Researcher: How does a small helical binder grip a surface that mixes greasy side chains and glycines with charged groups? Burying the first kind pays, while burying a charge without a partner is costly. The target is a type II toxin-antitoxin system VapC family toxin from Parolsenella.

Target: MSARILVDTNVWIDNFDGGRATSPSSRAVLDLAKRGSVDLLFSVSSAKDVYYLVANGLKRKARQALGHLSQGDVETARSIASGCVSGMVASATPVALDVSDVWMAEKLQRVHPDFEDCLIMAAAKRAKADYIVTNDEDFRRHSVVPALTPSEALALLA

Starting minibinder: VTDKEVLSLLVIFRAAMTMRDRYVKEVMIRDLKRLYDATENPDMRKLVQEVLDEVEAMKVNYDN

Predicted starting complex, target first:
């Protein structure tokens, strides 16, 4: 029985960016699904965030390099960002958003004030994830579903 | 497609090669082939082909 891990947005960004200090461990955690060691989950809100951040990051690089941003650049950045989301869907199971997540997140804010993190905690709890994987230290201290860094997840689940 | 437009698009494609994702690779190959077909300047066509070759050789996380 594979462990079910809900992967936070910052781990997906590490996967696609590749240049962050945490990217190697984040990529290694995602590779565990290739070996059947884990089942990957993500919140649908993470798919939206990945799309936005990837597209905007690519547009920024084009503008920085050549001093302008054409409509073709915008379209290509969006096309690549859609490819990132397709990769997430191909490797992991999305957790739908639910109205109960808002109610739960409001209660969780009593302990952890970041509302977006609380929505992810609520989604993970409703989906019965065994762990959340995230690089956020405050998230790890306060989560009602056990939260691990990518390195901790590798040590535990590899 | 102007030379400046080709050059800016190639910046985006090169930036995306570090993503190591099969679906990103498939998108880039499709888009680069379209760019090649739309590019008339032989010097720019050569640059597009070079990037396309690099993307086709790109390693992905679920490749061997």
């Amino acid at each position: 029985m594979s462990a079910r891990i809900l992967v936070d947005t910052n781990v997906w960004i590490d996967n696609f960016d590749g240049g962050r200090a945490t990217s190697p461990s984040s990529r290694a955690v995602l590779d565990l699904a290739k070996r059947g060691s884990v089942d990957l989950l993500f919140s649908v809100s993470s798919a939206k965030d990945v799309y936005y951040l990837v597209a905007n990051g690519l547009k920024r690089k084009a503008r920085q390099a050549l001093g302008h941003l054409s409509q073709g650049d915008v379209e290509t950045a969006r096309s690549i960002a859609s490819g990132c989301v397709s990769g997430m869907v191909a490797s992991a199971t999305p957790v739908a958003l639910d109205v109960s997540d808002v109610w739960m997140a409001e209660k969780l804010q009593r302990v952890h004030p970041d509302f977006e993190d609380c929505l992810i905690m609520a989604a993970a709890k409703r989906a019965k994830a065994d762990y959340i994987v995230t690089n956020d230290e405050d998230f790890r201290r306060h989560s009602v579903v056990p939260a691990l860094t990518p390195s901790e997840a590798l040590a535990l689940l590899a | 497609v102007t030379d400046k437009e080709v050059l800016s698009l190639l910046v985006i494609f090169r930036a995306a090669m570090t993503m190591r994702d099969r679906y990103v690779k498939e998108v880039m190959i499709r888009d680069l082939k379209r760019l090649y077909d739309a590019t008339e300047n032989p010097d720019m066509r050569k640059l597009v082909q070079e990037v396309l070759d690099e993307v086709e050789a790109m390693k992905v996380n679920y490749d061997n």

Modeller: Every structure and binding outcome here is computed, not measured. The binder's first helix lies along target L58, A62, T76 and I80, and its second runs past target S79 to A90. Edited residues are the binder's, and whatever they touch is the target's. Each trial is compared with the working design, initially the starting sequence, which changes only when edits are carried forward.

Researcher: The first trial makes A16V, V24W and Y62F. A16 in the first helix meets I80, V24 in the second meets G83 and C84, and Y62 in the tail meets K34. What is the effect on binding?

Modeller: Predicted binding suffers greatly, and no reliable pose emerges. Tryptophan may be too large to sit against a glycine, though the other edits could contribute.

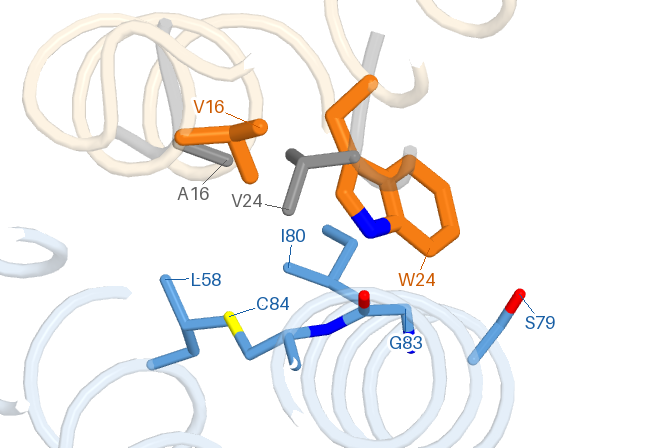
V24W and A16V near target I80, G83 and C84, with old side chains gray, new ones orange and target residues blue. These views use one predicted model apiece and draw its polar contacts as dashes; the text follows the consensus of the predictions, so the two can differ.

Researcher: L7 only grazes L66, while F13 rests on T76, both from the first helix. Verdict on L7K with F13H?

Modeller: Detrimental, as predicted. K7 stays marginal and H13 merely brushes T76 and I80. The smaller, more polar ring probably covers that patch less well.

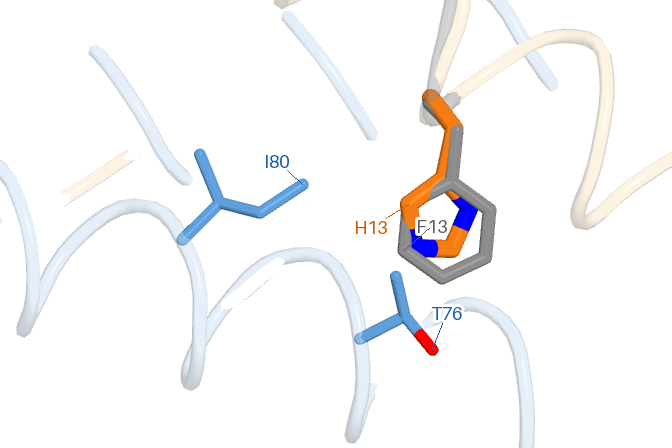
F13H beside target T76 and I80.

Researcher: S8 in the first helix touches L66 and hydrogen-bonds to D73. R20, in the connecting loop, lies against the like-charged R27. Would S8G with R20K disrupt binding?

Modeller: Yes, modelled binding is disrupted. G8 loses the hydrogen bond, and K20 keeps the repulsion without the packing. Either loss could matter.

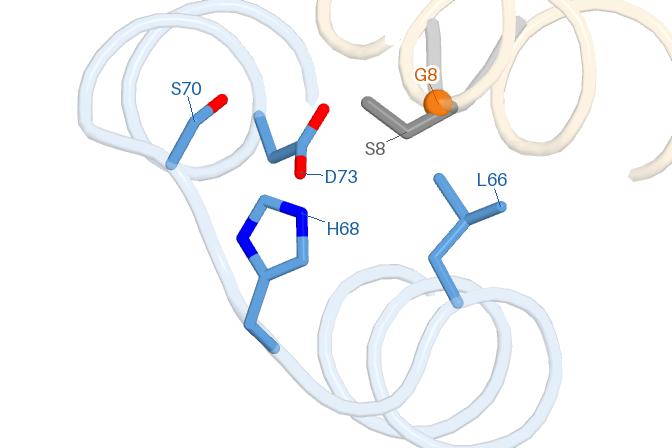
S8G near target L66 and D73.

Researcher: A16 meets I80, M19 at the end of the first helix nestles among F16, L58 and I80, and Y23 in the second covers G83, S86, G87 and A90. How do A16P, M19H and Y23V affect the bound state?

Modeller: It is strongly destabilised in the prediction. P16 shifts to K61, H19 hardly reaches F16, and V23 keeps only S86 and G87. Lost nonpolar cover and a proline within a helix are both plausible causes.

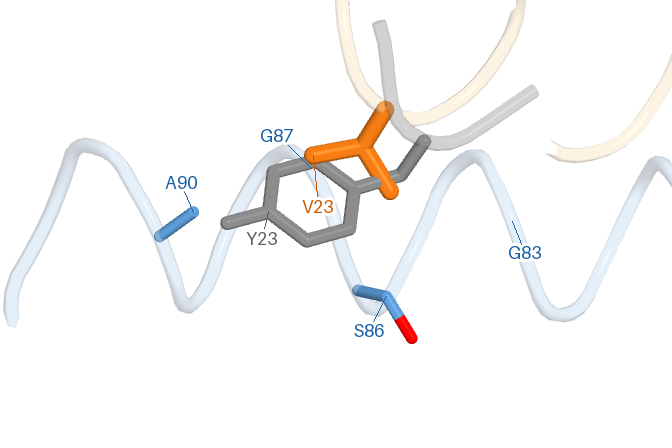
Y23V against target G83, S86, G87 and A90.

Researcher: L9 in the first helix lies on G72 and T76, A16 on I80, and R30 in the second hydrogen-bonds to S79. Which way does binding move with L9V, A16S and R30K?

Modeller: No clear change is predicted. V9 keeps its neighbours and adds a backbone hydrogen bond to D73, S16 still meets I80, and K30 loses S79. That bond to S79 looks dispensable, unless the gains mask its loss.

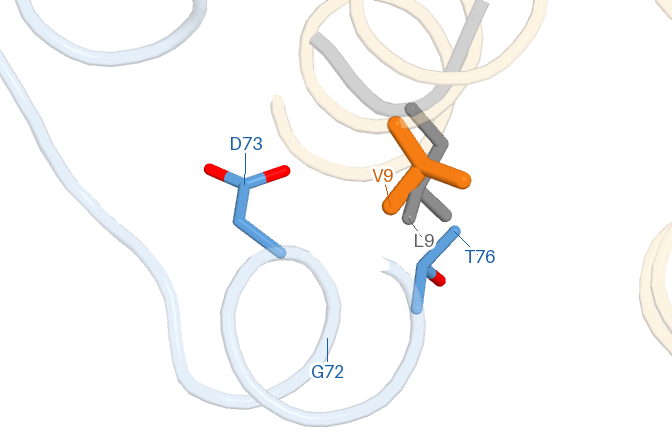
L9V beside target G72, D73 and T76.

Researcher: Again L9 lies on G72 and T76, and V24 on G83 and C84. With L9K and V24H, is binding tightened or loosened?

Modeller: Greatly loosened, by the look of the prediction, with no dependable pose. Both edits put polar groups where hydrocarbon was packed, which may be costly.

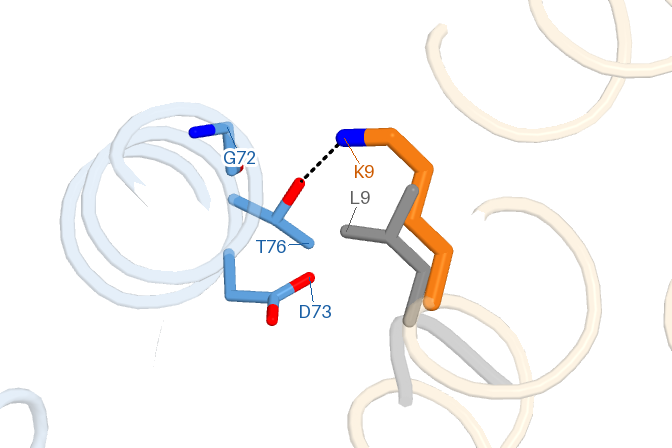
L9K near target G72, D73 and T76.

Researcher: Take L9M, at that same G72 and T76 patch, with A38K, where the second helix has no lasting target contact. What is the effect?

Modeller: Predicted binding improves, and both edits are carried forward. M9 lies on G72 and D73, with a backbone hydrogen bond to D73, and binder I12 gains T76. Flexible methionine may suit this shallow spot, but valine made similar contacts without a gain, and K38 could contribute despite touching nothing.

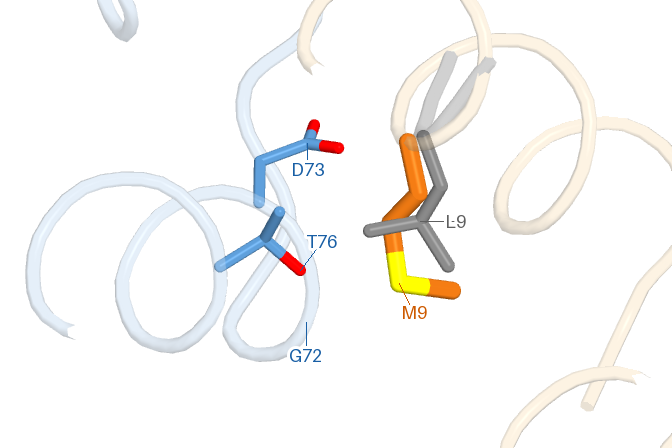
L9M beside target G72, D73 and T76.

Researcher: I12 in the first helix now sits among L58, A62, D73 and T76, and V24 meets G83 and C84. Verdict on I12L with V24D?

Modeller: Severely detrimental in the prediction, which finds no settled pose. Burying aspartate against glycine and cysteine is the likelier problem, although leucine's different branching may also fit poorly.

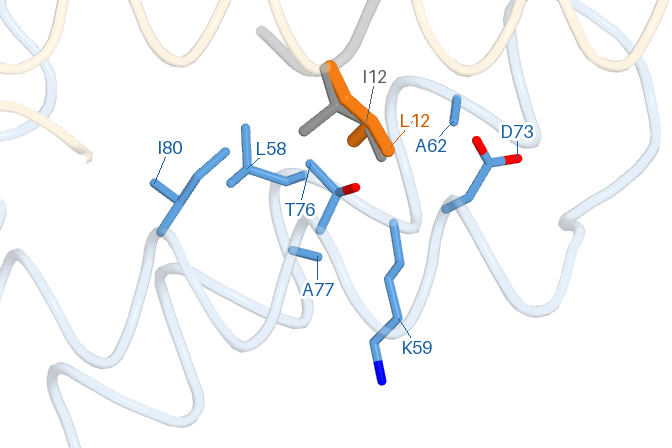
I12L among target L58, A62, D73 and T76.

Researcher: Early in the first helix, K4 touches H68 and E5 skims S70 and D73. Would K4M with E5Q disrupt binding?

Modeller: No, predicted binding looks undisturbed. M4 moves to L66 and Q5 remains peripheral, so neither original charge seems essential.

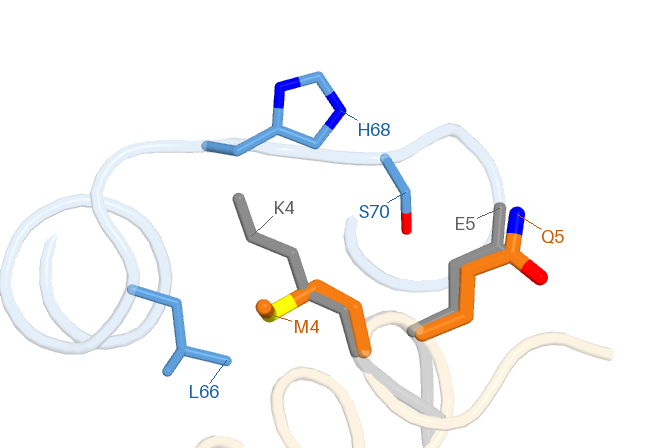
K4M and E5Q near target L66, H68 and S70.

Researcher: M9 lies on G72 and D73, and T18, late in the first helix, has a backbone hydrogen bond to R27. What do M9F and T18V do to the bound state?

Modeller: The modelled state is strongly destabilised. V18 keeps its bond, while F9 loses the backbone bond to D73 and binder S8 comes off L66. A rigid ring may push this end of the helix out of place.

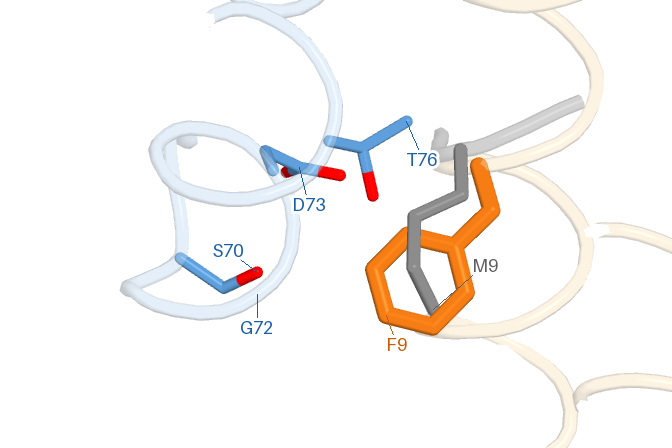
M9F beside target G72, D73 and T76.

Researcher: M28 in the second helix touches I80, and D63 in the tail is just within reach of K34. Which direction for M28Y with D63Q?

Modeller: Steeply downward, as computed. Y28 still meets I80 and Q63 settles on K34, but binder I12 loses L58 and binder T18 its bond to R27. The bulkier tyrosine may displace the first helix, and removing an acid near K34 could also hurt.

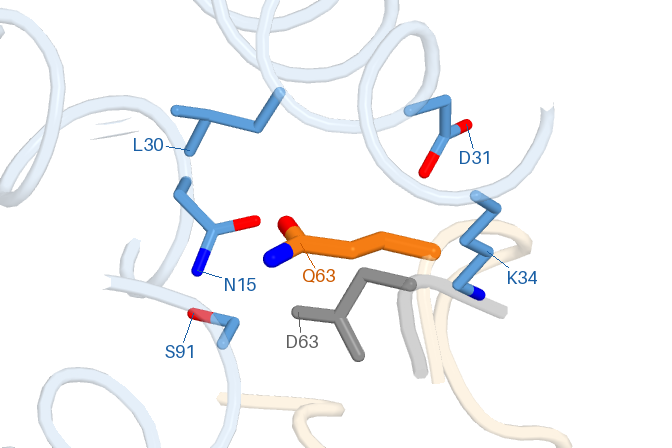
D63Q near target D31 and K34, with the old binder laid onto the new pose.

Researcher: F13 covers T76 and I80 in the working design, and T18 has its backbone bond to R27. Do F13T and T18N tighten or loosen binding?

Modeller: They loosen it greatly in the prediction. N18 keeps the bond, but T13 scarcely reaches T76. As with histidine, losing the phenyl ring is a likely cost, though neither trial isolates it.

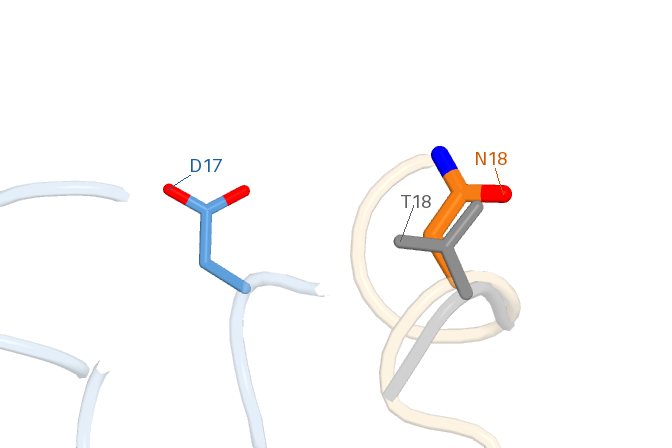
T18N near target D17.

Researcher: K4 touches H68, and T18 bonds to R27. How would you characterise K4R with T18I?

Modeller: Neutral: predicted binding is essentially unaltered. R4 adds a hydrogen bond to the L66 backbone, and I18 keeps the bond to R27. Threonine's hydroxyl seems unnecessary, which points suspicion at M9F in the trial containing T18V.

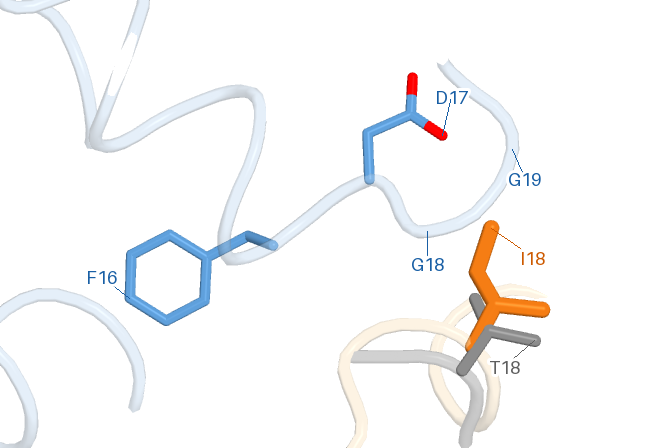
T18I near target F16, D17, G18 and G19.

Researcher: L7 grazes L66, I12 sits among L58, A62, D73 and T76, and V24 meets G83 and C84. Verdict on L7A, I12E and V24Q?

Modeller: Heavily detrimental in the model, leaving no trustworthy pose. Glutamate would be buried beside D73, a probable repulsion, and position 24 again loses its small nonpolar side chain.

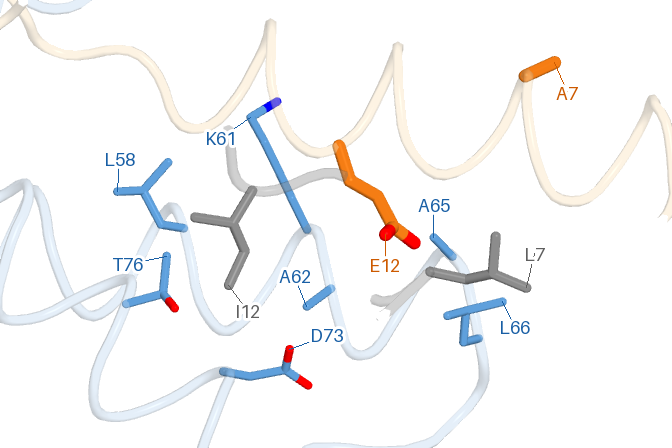
I12E and L7A near target L58, A62, L66 and D73, with the variant laid onto the earlier design's pose.

Researcher: From that same I12 pocket and T18's bond to R27, would I12V with T18D disrupt binding?

Modeller: Yes, disruption is predicted. V12 loses A62, while binder F13 loses I80 and binder A15 loses K61. D18 keeps its bond but sits near the acidic D17. An underfilled pocket and charge repulsion could both contribute.

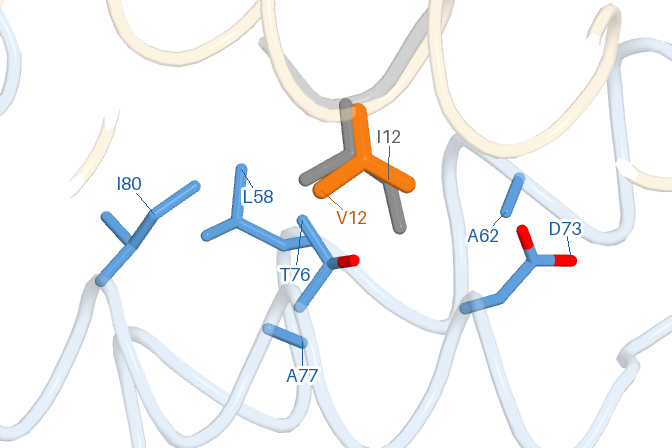
I12V among target L58, A62, D73 and T76.

Researcher: T18 bonds to R27 and M28 touches I80. What is the impact of T18Y with M28I on the bound state?

Modeller: It is predicted to be destabilised. Y18 loses the bond and I28 largely withdraws from I80. Methionine's unbranched reach may suit position 28, though the lost bond is an equally reasonable explanation.

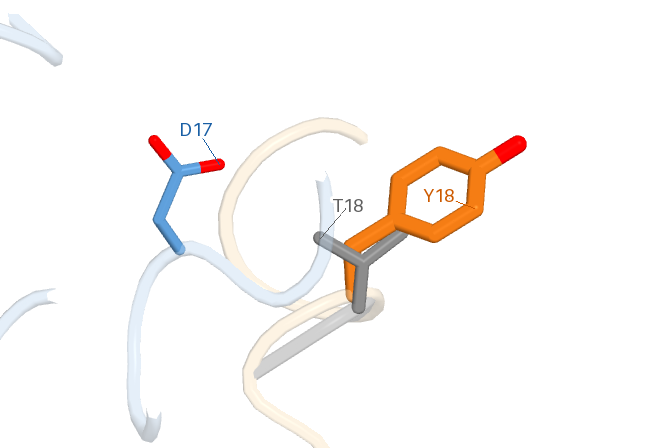
T18Y near target D17.

Researcher: K4 touches H68, and S8 touches L66 and bonds to D73. N61 in the tail now only skirts N15, R27, D31 and K34. Which way does binding go with K4R, S8G and N61R?

Modeller: Upward: predicted binding improves, and all three are carried forward. R61 forms a salt bridge with target D31 and hydrogen-bonds to N15 and the R27 backbone, despite R27's like charge. R4 bonds to H68 and the L66 backbone, while G8 makes little contact. R61 is the likeliest source, since the other edits appeared earlier without a gain, but it is never tested alone.

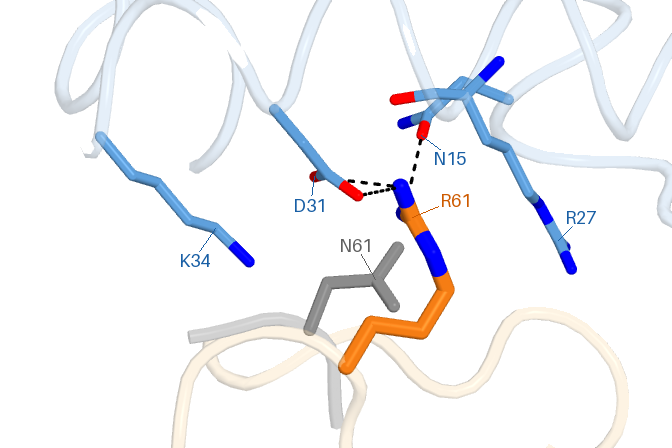
N61R among target N15, R27, D31 and K34.

Researcher: G8 lies lightly by A62, L66 and D73, A15 in the first helix meets K61, and V27 in the second meets S79. Tightened or loosened by G8A, A15L and V27L?

Modeller: Much loosened, by the look of the model. A8 reaches L66, L15 adds A62 and L27 keeps S79, but binder R4 loses its bond to L66 and binder M9 its hold on G72 and D73. The added bulk may wedge the first helix away.

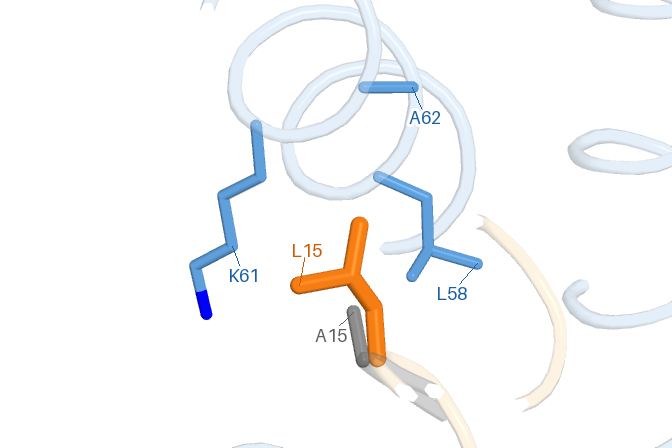
A15L beside target L58, K61 and A62.

Researcher: E5 skims S70 and D73, I12 sits among L58, A62, D73, T76 and A77, and A16 meets I80. What is the effect of E5L, I12Y and A16E?

Modeller: Predicted binding suffers badly, and the binder adopts a different pose. L5 lands on F16, Y12 on S79, S82 and G83, and E16 has no stable partner. The original site probably cannot accommodate tyrosine at 12, a charge at 16, or both.

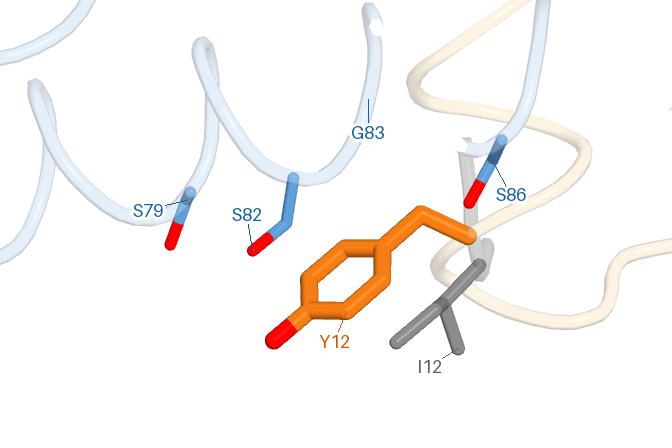
I12Y near target S79, S82, G83 and S86, with the old binder laid onto the new pose.

Researcher: Which design is best overall?

Modeller: The one carrying K4R, S8G, L9M, A38K and N61R. It is predicted to bind better than the start, with a confidently modelled interface.

Final design: VTDREVLGMLVIFRAAMTMRDRYVKEVMIRDLKRLYDKTENPDMRKLVQEVLDEVEAMKVRYDN

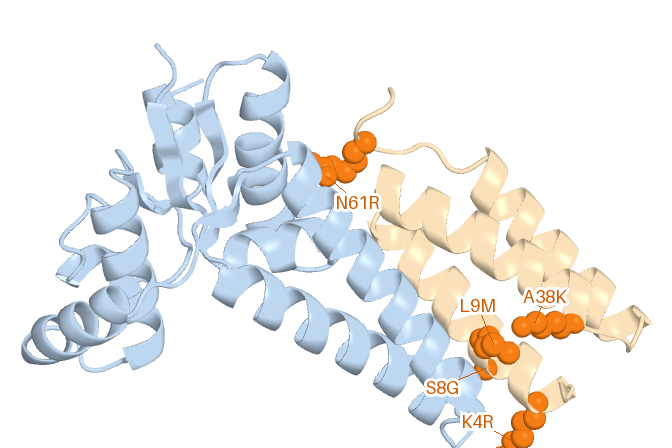
The final complex, with the target pale blue, the binder pale orange and side chains that differ from the start as orange spheres.

Researcher: What does this target want from a binder?

Modeller: The predictions favor a close-fitting nonpolar core, though edits came in groups, so individual preferences are inferences. Binder I12 fills the pocket by target L58 and A62, binder F13 and M28 cover target I80, binder M19 reaches target F16, and binder Y23 lies over target G87 and A90. Binder positions 8, 15 and 16 appear best kept small, 24 small and nonpolar, and 9 flexible and nonpolar.

At the edges, the predictions favor long hydrogen-bonding side chains, particularly binder R61 toward target D31 and N15. Binder positions 4, 5 and 30 look more forgiving, and 18 accepts isoleucine with its backbone bond intact. Avoid charges or extra bulk in the core, large rings at binder positions 9, 12, 24 and 28, proline in the first helix, and shrinking the side chains that cover the target's nonpolar patches.